Interface mutations in a minibinder designed against a bacterial cupin domain-containing protein

The target was a bacterial cupin domain-containing protein.

Target sequence: MSASIFTHLDDNHPGPWNPHPAFTGVSLKATLCGADTNNAFSAHLVRIDPGCVIGMHTHETQCELHEVAEGSGQCVLAGEVLDYAPGVSAVMPVGAAHEVRAGKNGLKILAKFVPPLV

Starting binder sequence: GPVEWAKRAIEQLEKNMKEGHYDFVAYLVVMAKENIEADPEFQKDEEAIELLLEFLDKVGEALKSGKLKFTKLQLKIYEEAKKEVKKALKEVRQ

This is the structural model for those sequences.
């Protein structure tokens, strides 16, 4: 399957939503892996159901970019809270512990990892 | 907890292999590696570590059979995950 020059941040991206093994109400869809981007980045859709949480975690070798597409919530990074709403973006530095909390309308986030996570 | 995570990872591996959705399997391996490297509760839970090894052995079987194909990066992550899980198992059994 060749990479497309177009990708979508919505449910129209092909492939299934997969439940996160640790976090209830969190679903993931891989859109691009490193091989698709000449080893530059990987990209993932993240859906968090209302009131659900991606608990505190780190990525020891990747910087992670969040771009909020839908919904509302909060990200906790280094003890600081940033409100998430459509159009907000945030960078999770390498090794920085962070947590994402969906509000009553849930959250959809496009996440990118540099270097690629997968 | 760690045991529940590992059991769900095995279930999701089996479901994704059965349905032909192989790209998520690489992500499950990344999560396994992150857990064993960074989560003290995982590192001290022998049962969970044994299940992680079982998970990785099943991934290995799928790779050997040709049903699952990883990129060079994904293979590197897989080999590192196996090494770390085996190290953790040895340490918890001391």
């Amino acid at each position: 399957m060749s990479a497309s020059i177009f990708t979508h941040l919505d449910d129209n991206h092909p492939g299934p939503w997969n439940p996160h093994p640790a976090f209830t109400g969190v679903s993931l869809k891989a859109t691009l892996c490193g091989a698709d981007t000449n080893n530059a980045f990987s990209a993932h859709l993240v859906r968090i159901d209302p009131g659900c949480v991606i608990g505190m975690h780190t990525h020891e070798t990747q910087c992670e970019l969040h771009e909020v597409a839908e919904g509302s919530g909060q990200c906790v990074l280094a003890g600081e809270v940033l409100d998430y709403a459509p159009g907000v973006s945030a960078v999770m530095p390498v090794g920085a512990a962070h947590e994402v909390r969906a509000g009553k309308n849930g959250l959809k986030i496009l996440a990118k990892f540099v270097p690629p996570l997968v | 907890g760690p045991v529940e995570w590992a059991k769900r990872a095995i279930e999701q591996l089996e479901k994704n292999m059965k349905e032909g959705h192989y790209d998520f399997v690489a992500y499950l391996v990344v999560m396994a590696k992150e857990n064993i490297e960074a989560d003290p509760e995982f590192q001290k839970d022998e049962e969970a570590i044994e299940l992680l090894l079982e998970f990785l052995d099943k991934v290995g079987e799928a790779l050997k059979s040709g049903k699952l194909k990883f990129t060079k990066l994904q293979l590197k992550i897989y080999e590192e995950a196996k090494k770390e899980v085996k190290k953790a198992l040895k340490e918890v059994r001391q």

All structures and effects on binding reported here were computed rather than measured.

(1) With L73W and Q74V, the binder was predicted to hold the target far less firmly than the starting design. Both positions lay in binder helix 5, where L73 had packed against target P116 and V118, and Q74 against V118. The variant could not be placed reliably on the target. Tryptophan may have been too bulky for this target loop, and valine is a poorer helix former than glutamine, but their effects were not separated. The starting design remained the running best.

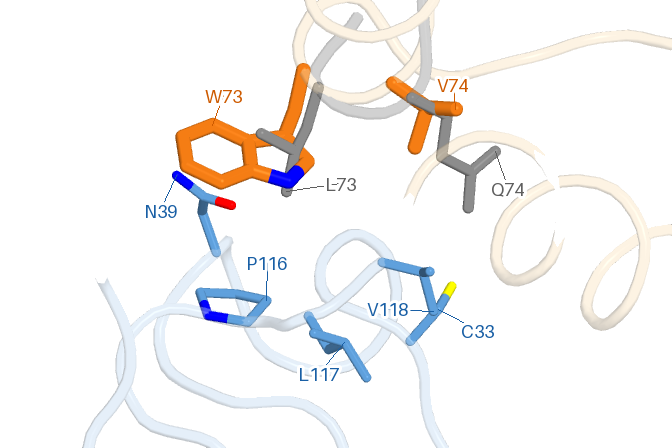
L73W and Q74V, with old side chains in gray, new ones in orange and target residues, including P116, L117 and V118, in blue. Dashes in these pictures mark polar contacts in a single prediction; the discussion ignores those that don't recur across predictions.

(2) Computationally, the binder carrying L73N and Q74I bound very unfavorably compared with the running best. No dependable binding arrangement emerged. Asparagine put a short polar amide where leucine had met the nonpolar target residues P116 and V118, plausibly a poor match. Any benefit from the more hydrophobic isoleucine beside V118 was insufficient, and both mutations were discarded.

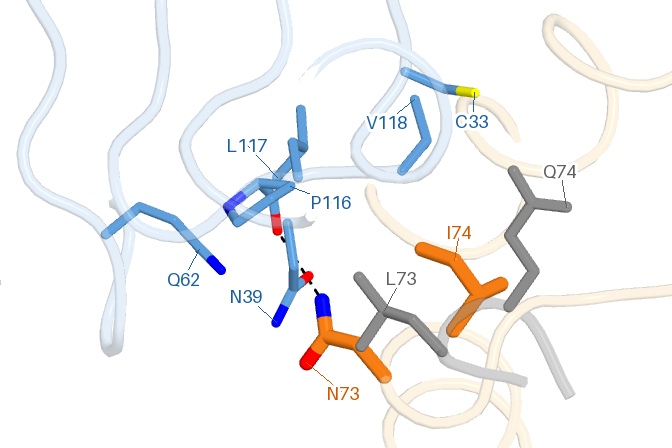
L73N and Q74I near target P116, L117 and V118.

(3) When R8E was introduced, predicted binding weakened sharply. R8, in binder helix 1, had rested on target P21 and hydrogen-bonded to its backbone. Glutamate is shorter, oppositely charged and normally unable to donate a hydrogen bond to a proline carbonyl. It probably could not replace arginine's reach, although the variant's position was too uncertain to confirm this. R8 was kept.

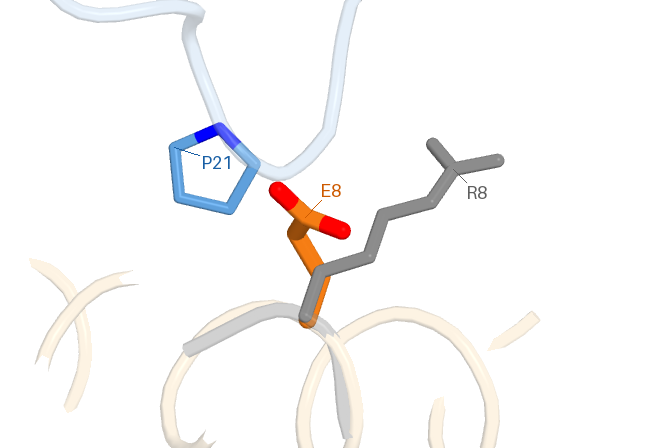
R8E beside target P21, with the variant superimposed on the earlier design's pose.

(4) The computed effect of H21Y on binding, judged against the running best, was an improvement. This binder loop residue lay against target P16 before and after, and the larger aromatic ring may have covered the proline better. Elsewhere, binder A26 gained packing with target V118, binder Y27 gained a hydrogen bond to the backbone of target A43, and binder Q12 moved its hydrogen bond from the backbone of target P19 to N18. The benefit may therefore have involved a wider adjustment of the interface. This variant became the running best.

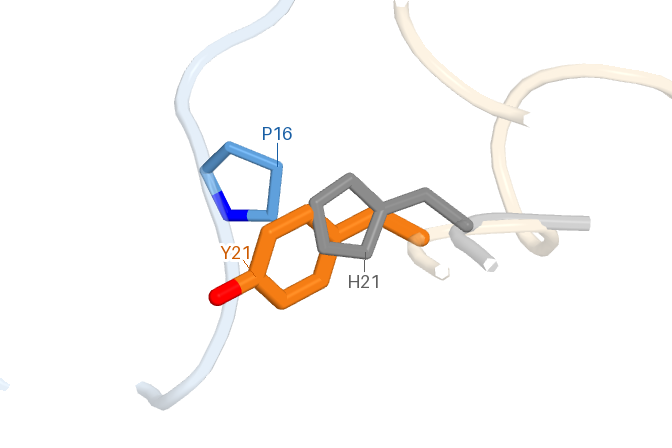
H21Y beside target P16.

(5) Introducing W5M and M31Q greatly lowered predicted binding. W5 in binder helix 1 had covered target P21 and A22, while M31 in binder helix 2 had met the same loop at H20 and P21. The new contacts could not be determined. Removing a broad aromatic ring and adding a polar amide probably eroded the nonpolar surface around P21, though neither mutation could be blamed individually. Neither was retained.

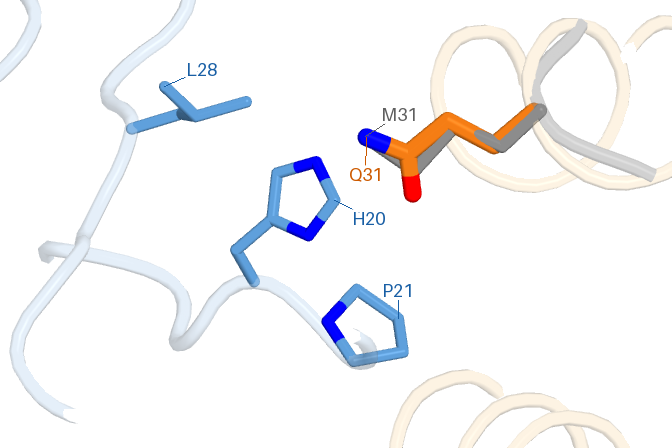
M31Q near target H20, P21 and L28, with the variant overlaid on the earlier design's pose.

(6) With L28V, the modelled binder held the target much less firmly. Binder L28, in helix 2, had also packed against target P21, and the variant lacked a well-defined binding mode. Since both side chains are hydrophobic, shape was the likelier problem: valine reaches less far, and its branching next to the backbone suits helices less well. Leucine was kept.

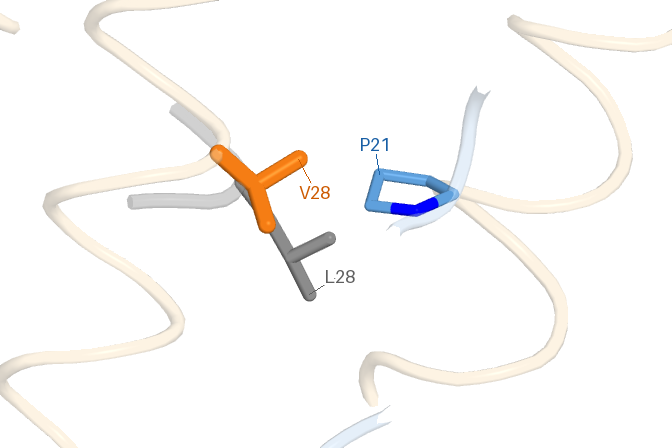
Binder mutation L28V beside target P21.

(7) Computationally, the binder carrying A26L compared very unfavorably with the running best. The methyl group of A26, in binder helix 2, had sat against target V118. The leucine variant could not be positioned with confidence, suggesting that a larger side chain crowded either the target or the binder's own helices. The mutation was rejected.

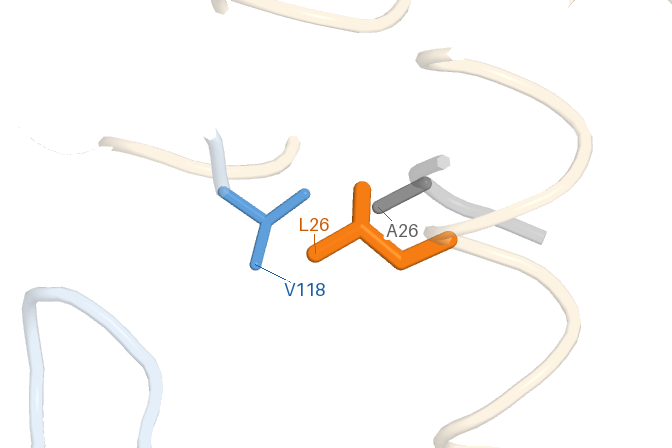
A26L beside target V118.

(8) When Y27D, L28Q and T71I were introduced together, predicted binding weakened severely. Y27, in binder helix 2, had packed against target A30, H44, L117 and V118 and hydrogen-bonded to H44 and the A43 backbone. Binder L28 had contacted target P21, and binder loop residue T71 had contacted target A35. No reliable complex was obtained. Aspartate probably could not span the space tyrosine had filled, and glutamine brought polarity next to P21, but the individual contributions were unresolved. The running best was unchanged.

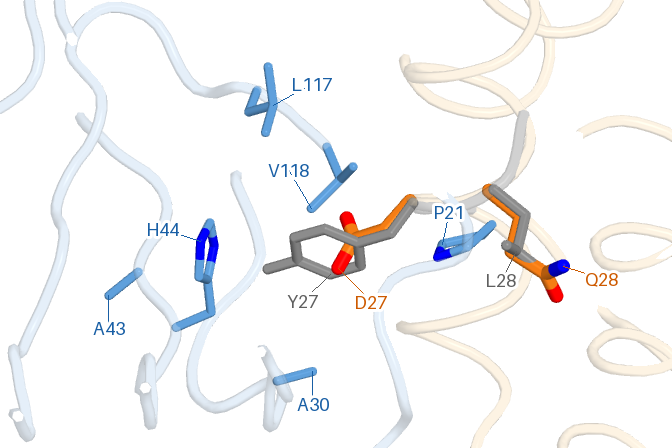
Y27D and L28Q near target P21, A43, H44 and L117, with the variant superimposed on the earlier design's pose.

(9) The predicted effect of Y27R and L73W, judged against the running best, was a large reduction in binding. Binder R27 still hydrogen-bonded to target H44 and lay against L117 and V118, but lacked tyrosine's packing with A30 and H44 and its bond to the A43 backbone. Binder W73 stayed against target V118 and traded packing with P116 for a hydrogen bond to its backbone. Binder Q12 switched back from target N18 to the P19 backbone. The lost packing may have outweighed the new polar contacts, and both mutations were dropped.

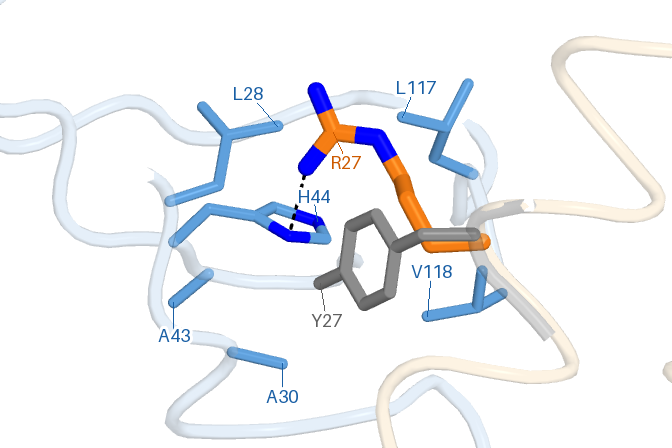
Y27R among target A30, A43, H44, L117 and V118.

(10) Introducing Y21L markedly lowered computed binding. Binder L21 still contacted target P16, so nonpolar contact alone seemed insufficient, and a flat ring may fit proline better than a branched chain. Changes that had accompanied H21Y were also undone: binder Y27 lost its bond to the target A43 backbone, and binder Q12 returned from target N18 to the P19 backbone. Y21 stayed in the running best.

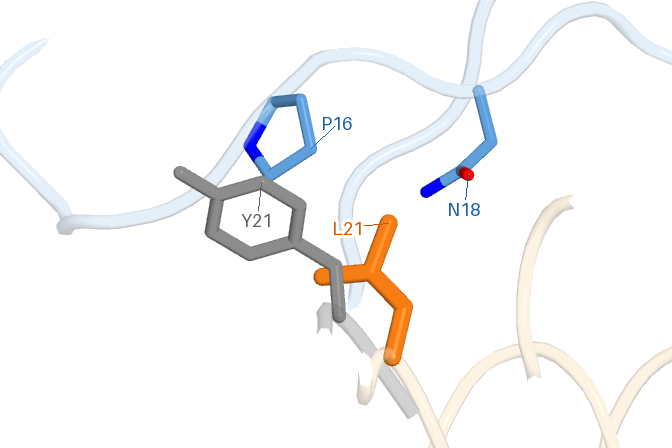
Y21L near target P16 and N18.

(11) With E34R, the binder was expected to hold the target far less firmly. E34, in binder helix 2, had hydrogen-bonded to target H59, whereas the variant had no trustworthy placement. Arginine reversed the charge and lengthened the side chain, and either change could have mattered more than disruption of that bond. The mutation was not carried forward.

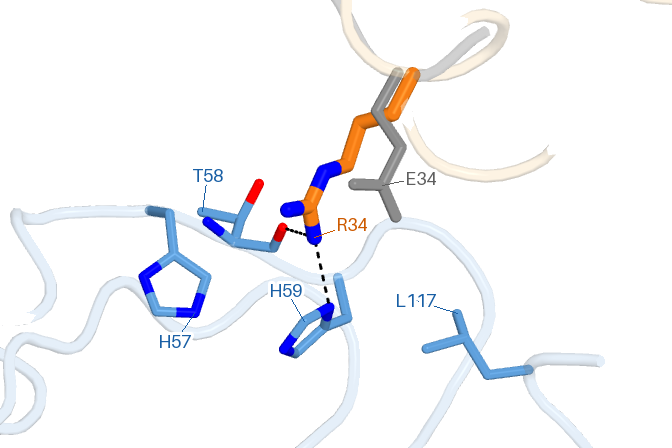
E34R near target H57, T58, H59 and L117.

(12) Computationally, the binder carrying Q12I, Y27E and V30S bound favorably compared with the running best. In binder helix 1, I12 replaced a hydrogen bond to target N18 with packing across N18, P19 and P21, a plausible match for this proline-rich loop. In binder helix 2, E27 preserved the hydrogen bond to target H44 and contact with L117 while giving up tyrosine's other interactions. Binder S30 only grazed target L117 and V118, whereas V30 had packed against L117, and binder I77 gained contact with V118. No single mutation could be credited, and all three entered the running best.

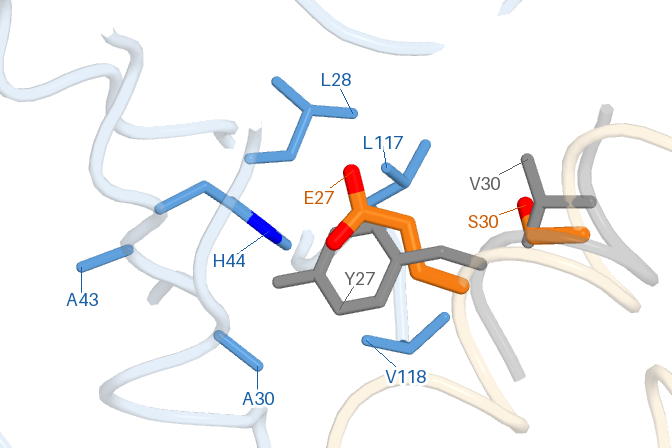
Y27E and V30S near target A43, H44, L117 and V118.

(13) When Y21H and E34D were introduced, predicted binding improved. Binder Y21 had by then contacted target G15 and P16, and the restored histidine kept the P16 contact. Binder E34 had only brushed target H59, Q62 and L117, and the shorter D34 made no persistent contact. These changes did not explain the gain. Given variant 4, either E34D supplied the benefit or the preference at position 21 had shifted with the intervening mutations. Both were carried forward.

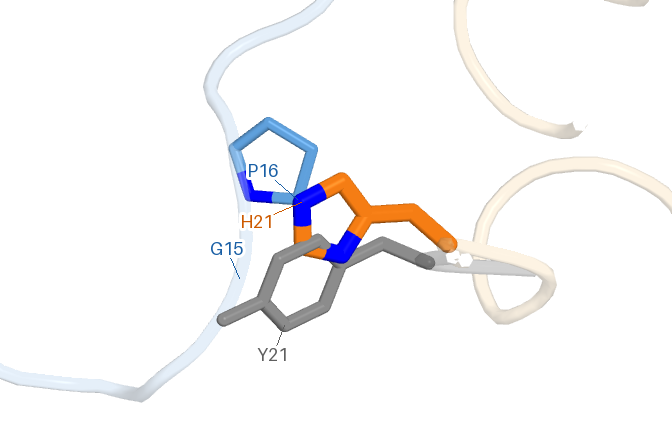
Y21H beside target G15 and P16.

(14) The computed effect of I12E, F24Q and E27D was a steep reduction in binding relative to the running best. Binder I12 had covered target N18, P19 and P21, while in binder helix 2, F24 had packed against target N18 and L28, and E27 had hydrogen-bonded to target H44. The variant's orientation was uncertain. Polar replacements at positions 12 and 24 probably sacrificed packing, and aspartate may have been too short to reach H44. None was kept.

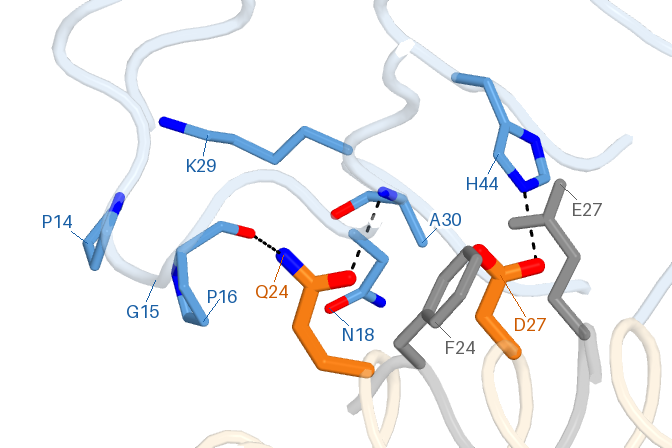
F24Q and E27D near target P16, N18, A30 and H44.

(15) Introducing N16H and M31N strongly lowered predicted binding. N16, in binder helix 1, had hydrogen-bonded to target N18, and binder M31 had lain against target H20 and P21. No convincing complex was modelled. Histidine may have fitted the hydrogen-bond geometry poorly, while asparagine lacked methionine's length and nonpolar character. Both mutations were set aside.

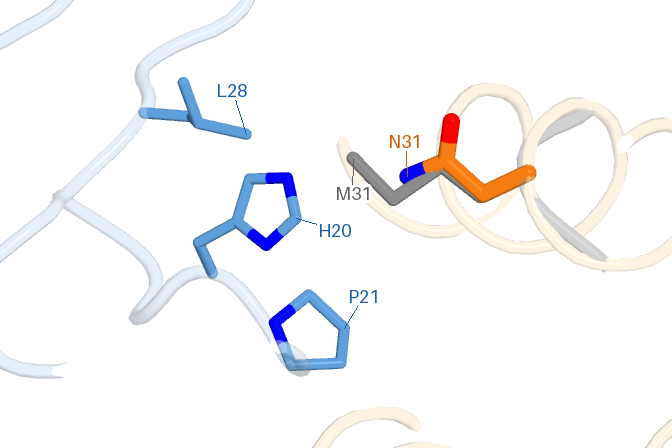
M31N near target H20, P21 and L28, with the variant overlaid on the earlier design's pose.

(16) With H21W and M31D, the binder was predicted to hold the target much less firmly. The original binder residues had packed against target P16 and against H20 and P21, respectively, but their replacements could not be located reliably on the target. Tryptophan preserved a ring yet may have been oversized, and burying aspartate's charge against proline would probably be costly. The running best stood.

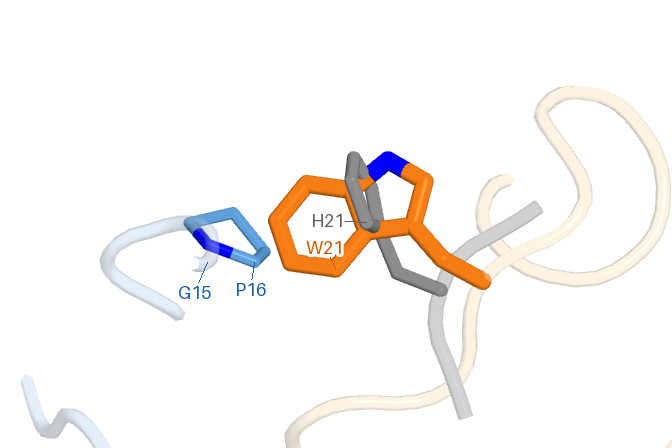
H21W near target G15 and P16, with the variant superimposed on the earlier design's pose.

(17) Computationally, the binder carrying A26V and M31A bound far less favorably than the running best. Its binding mode was unresolved. Valine added bulk where binder A26 had met target V118, recalling A26L, while alanine removed most of the side chain with which binder M31 had reached target H20 and P21. Crowding at one site, a gap at the other, or both could have been responsible. Neither mutation was adopted.

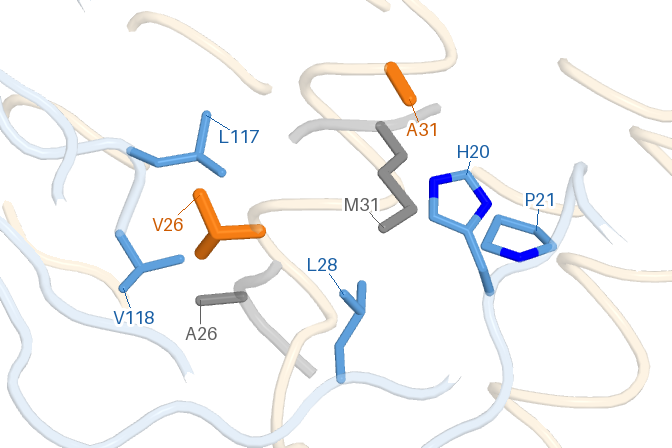
M31A and A26V near target H20, P21, L117 and V118.

The best design overall was variant 13, which was predicted to bind far better than the starting design and had a confidently modelled interface. It carried Q12I, Y27E, V30S and E34D, with position 21 back at histidine.

Final binder sequence: GPVEWAKRAIEILEKNMKEGHYDFVAELVSMAKDNIEADPEFQKDEEAIELLLEFLDKVGEALKSGKLKFTKLQLKIYEEAKKEVKKALKEVRQ

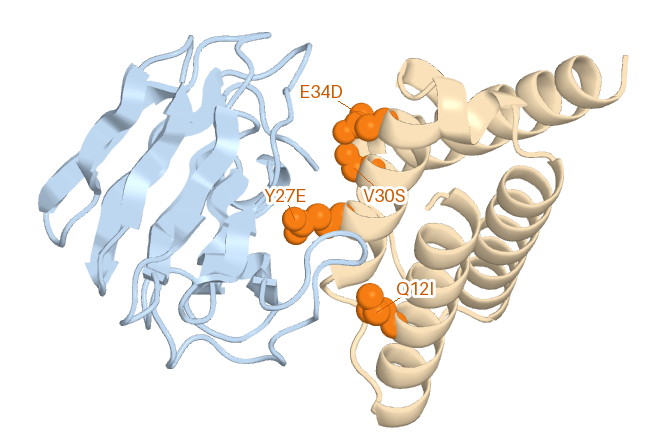
The final complex, with the target in pale blue, the binder in pale orange and side chains that differ from the start as orange spheres.

Taken together, the predictions favored extensive packing around the target loop from N18 to A22, supplied by binder W5, R8, I12, F24 and M31, with binder N16 hydrogen-bonding to target N18. Single mutations supported arginine over glutamate at binder position 8, leucine over valine at 28, and a ring over leucine at 21, facing target P16. Every variant that replaced binder M31 fared much worse, consistent with a need for a long nonpolar side chain, although each also carried another mutation.

Elsewhere, the predictions favored a hydrogen-bonding partner for target H44 at binder position 27, where glutamate or tyrosine featured in the better designs, and a small residue at position 26 against target V118. Binder L73, Q74 and I77 also packed around V118, and binder T71 met target A35, whereas close contact from positions 30 and 34 appeared dispensable. The changes to avoid were charge reversal at binder positions 8 and 34, added bulk at 26 and, on the less certain evidence of combined mutations, polar residues at 24 and 31 and tryptophan or asparagine at 73.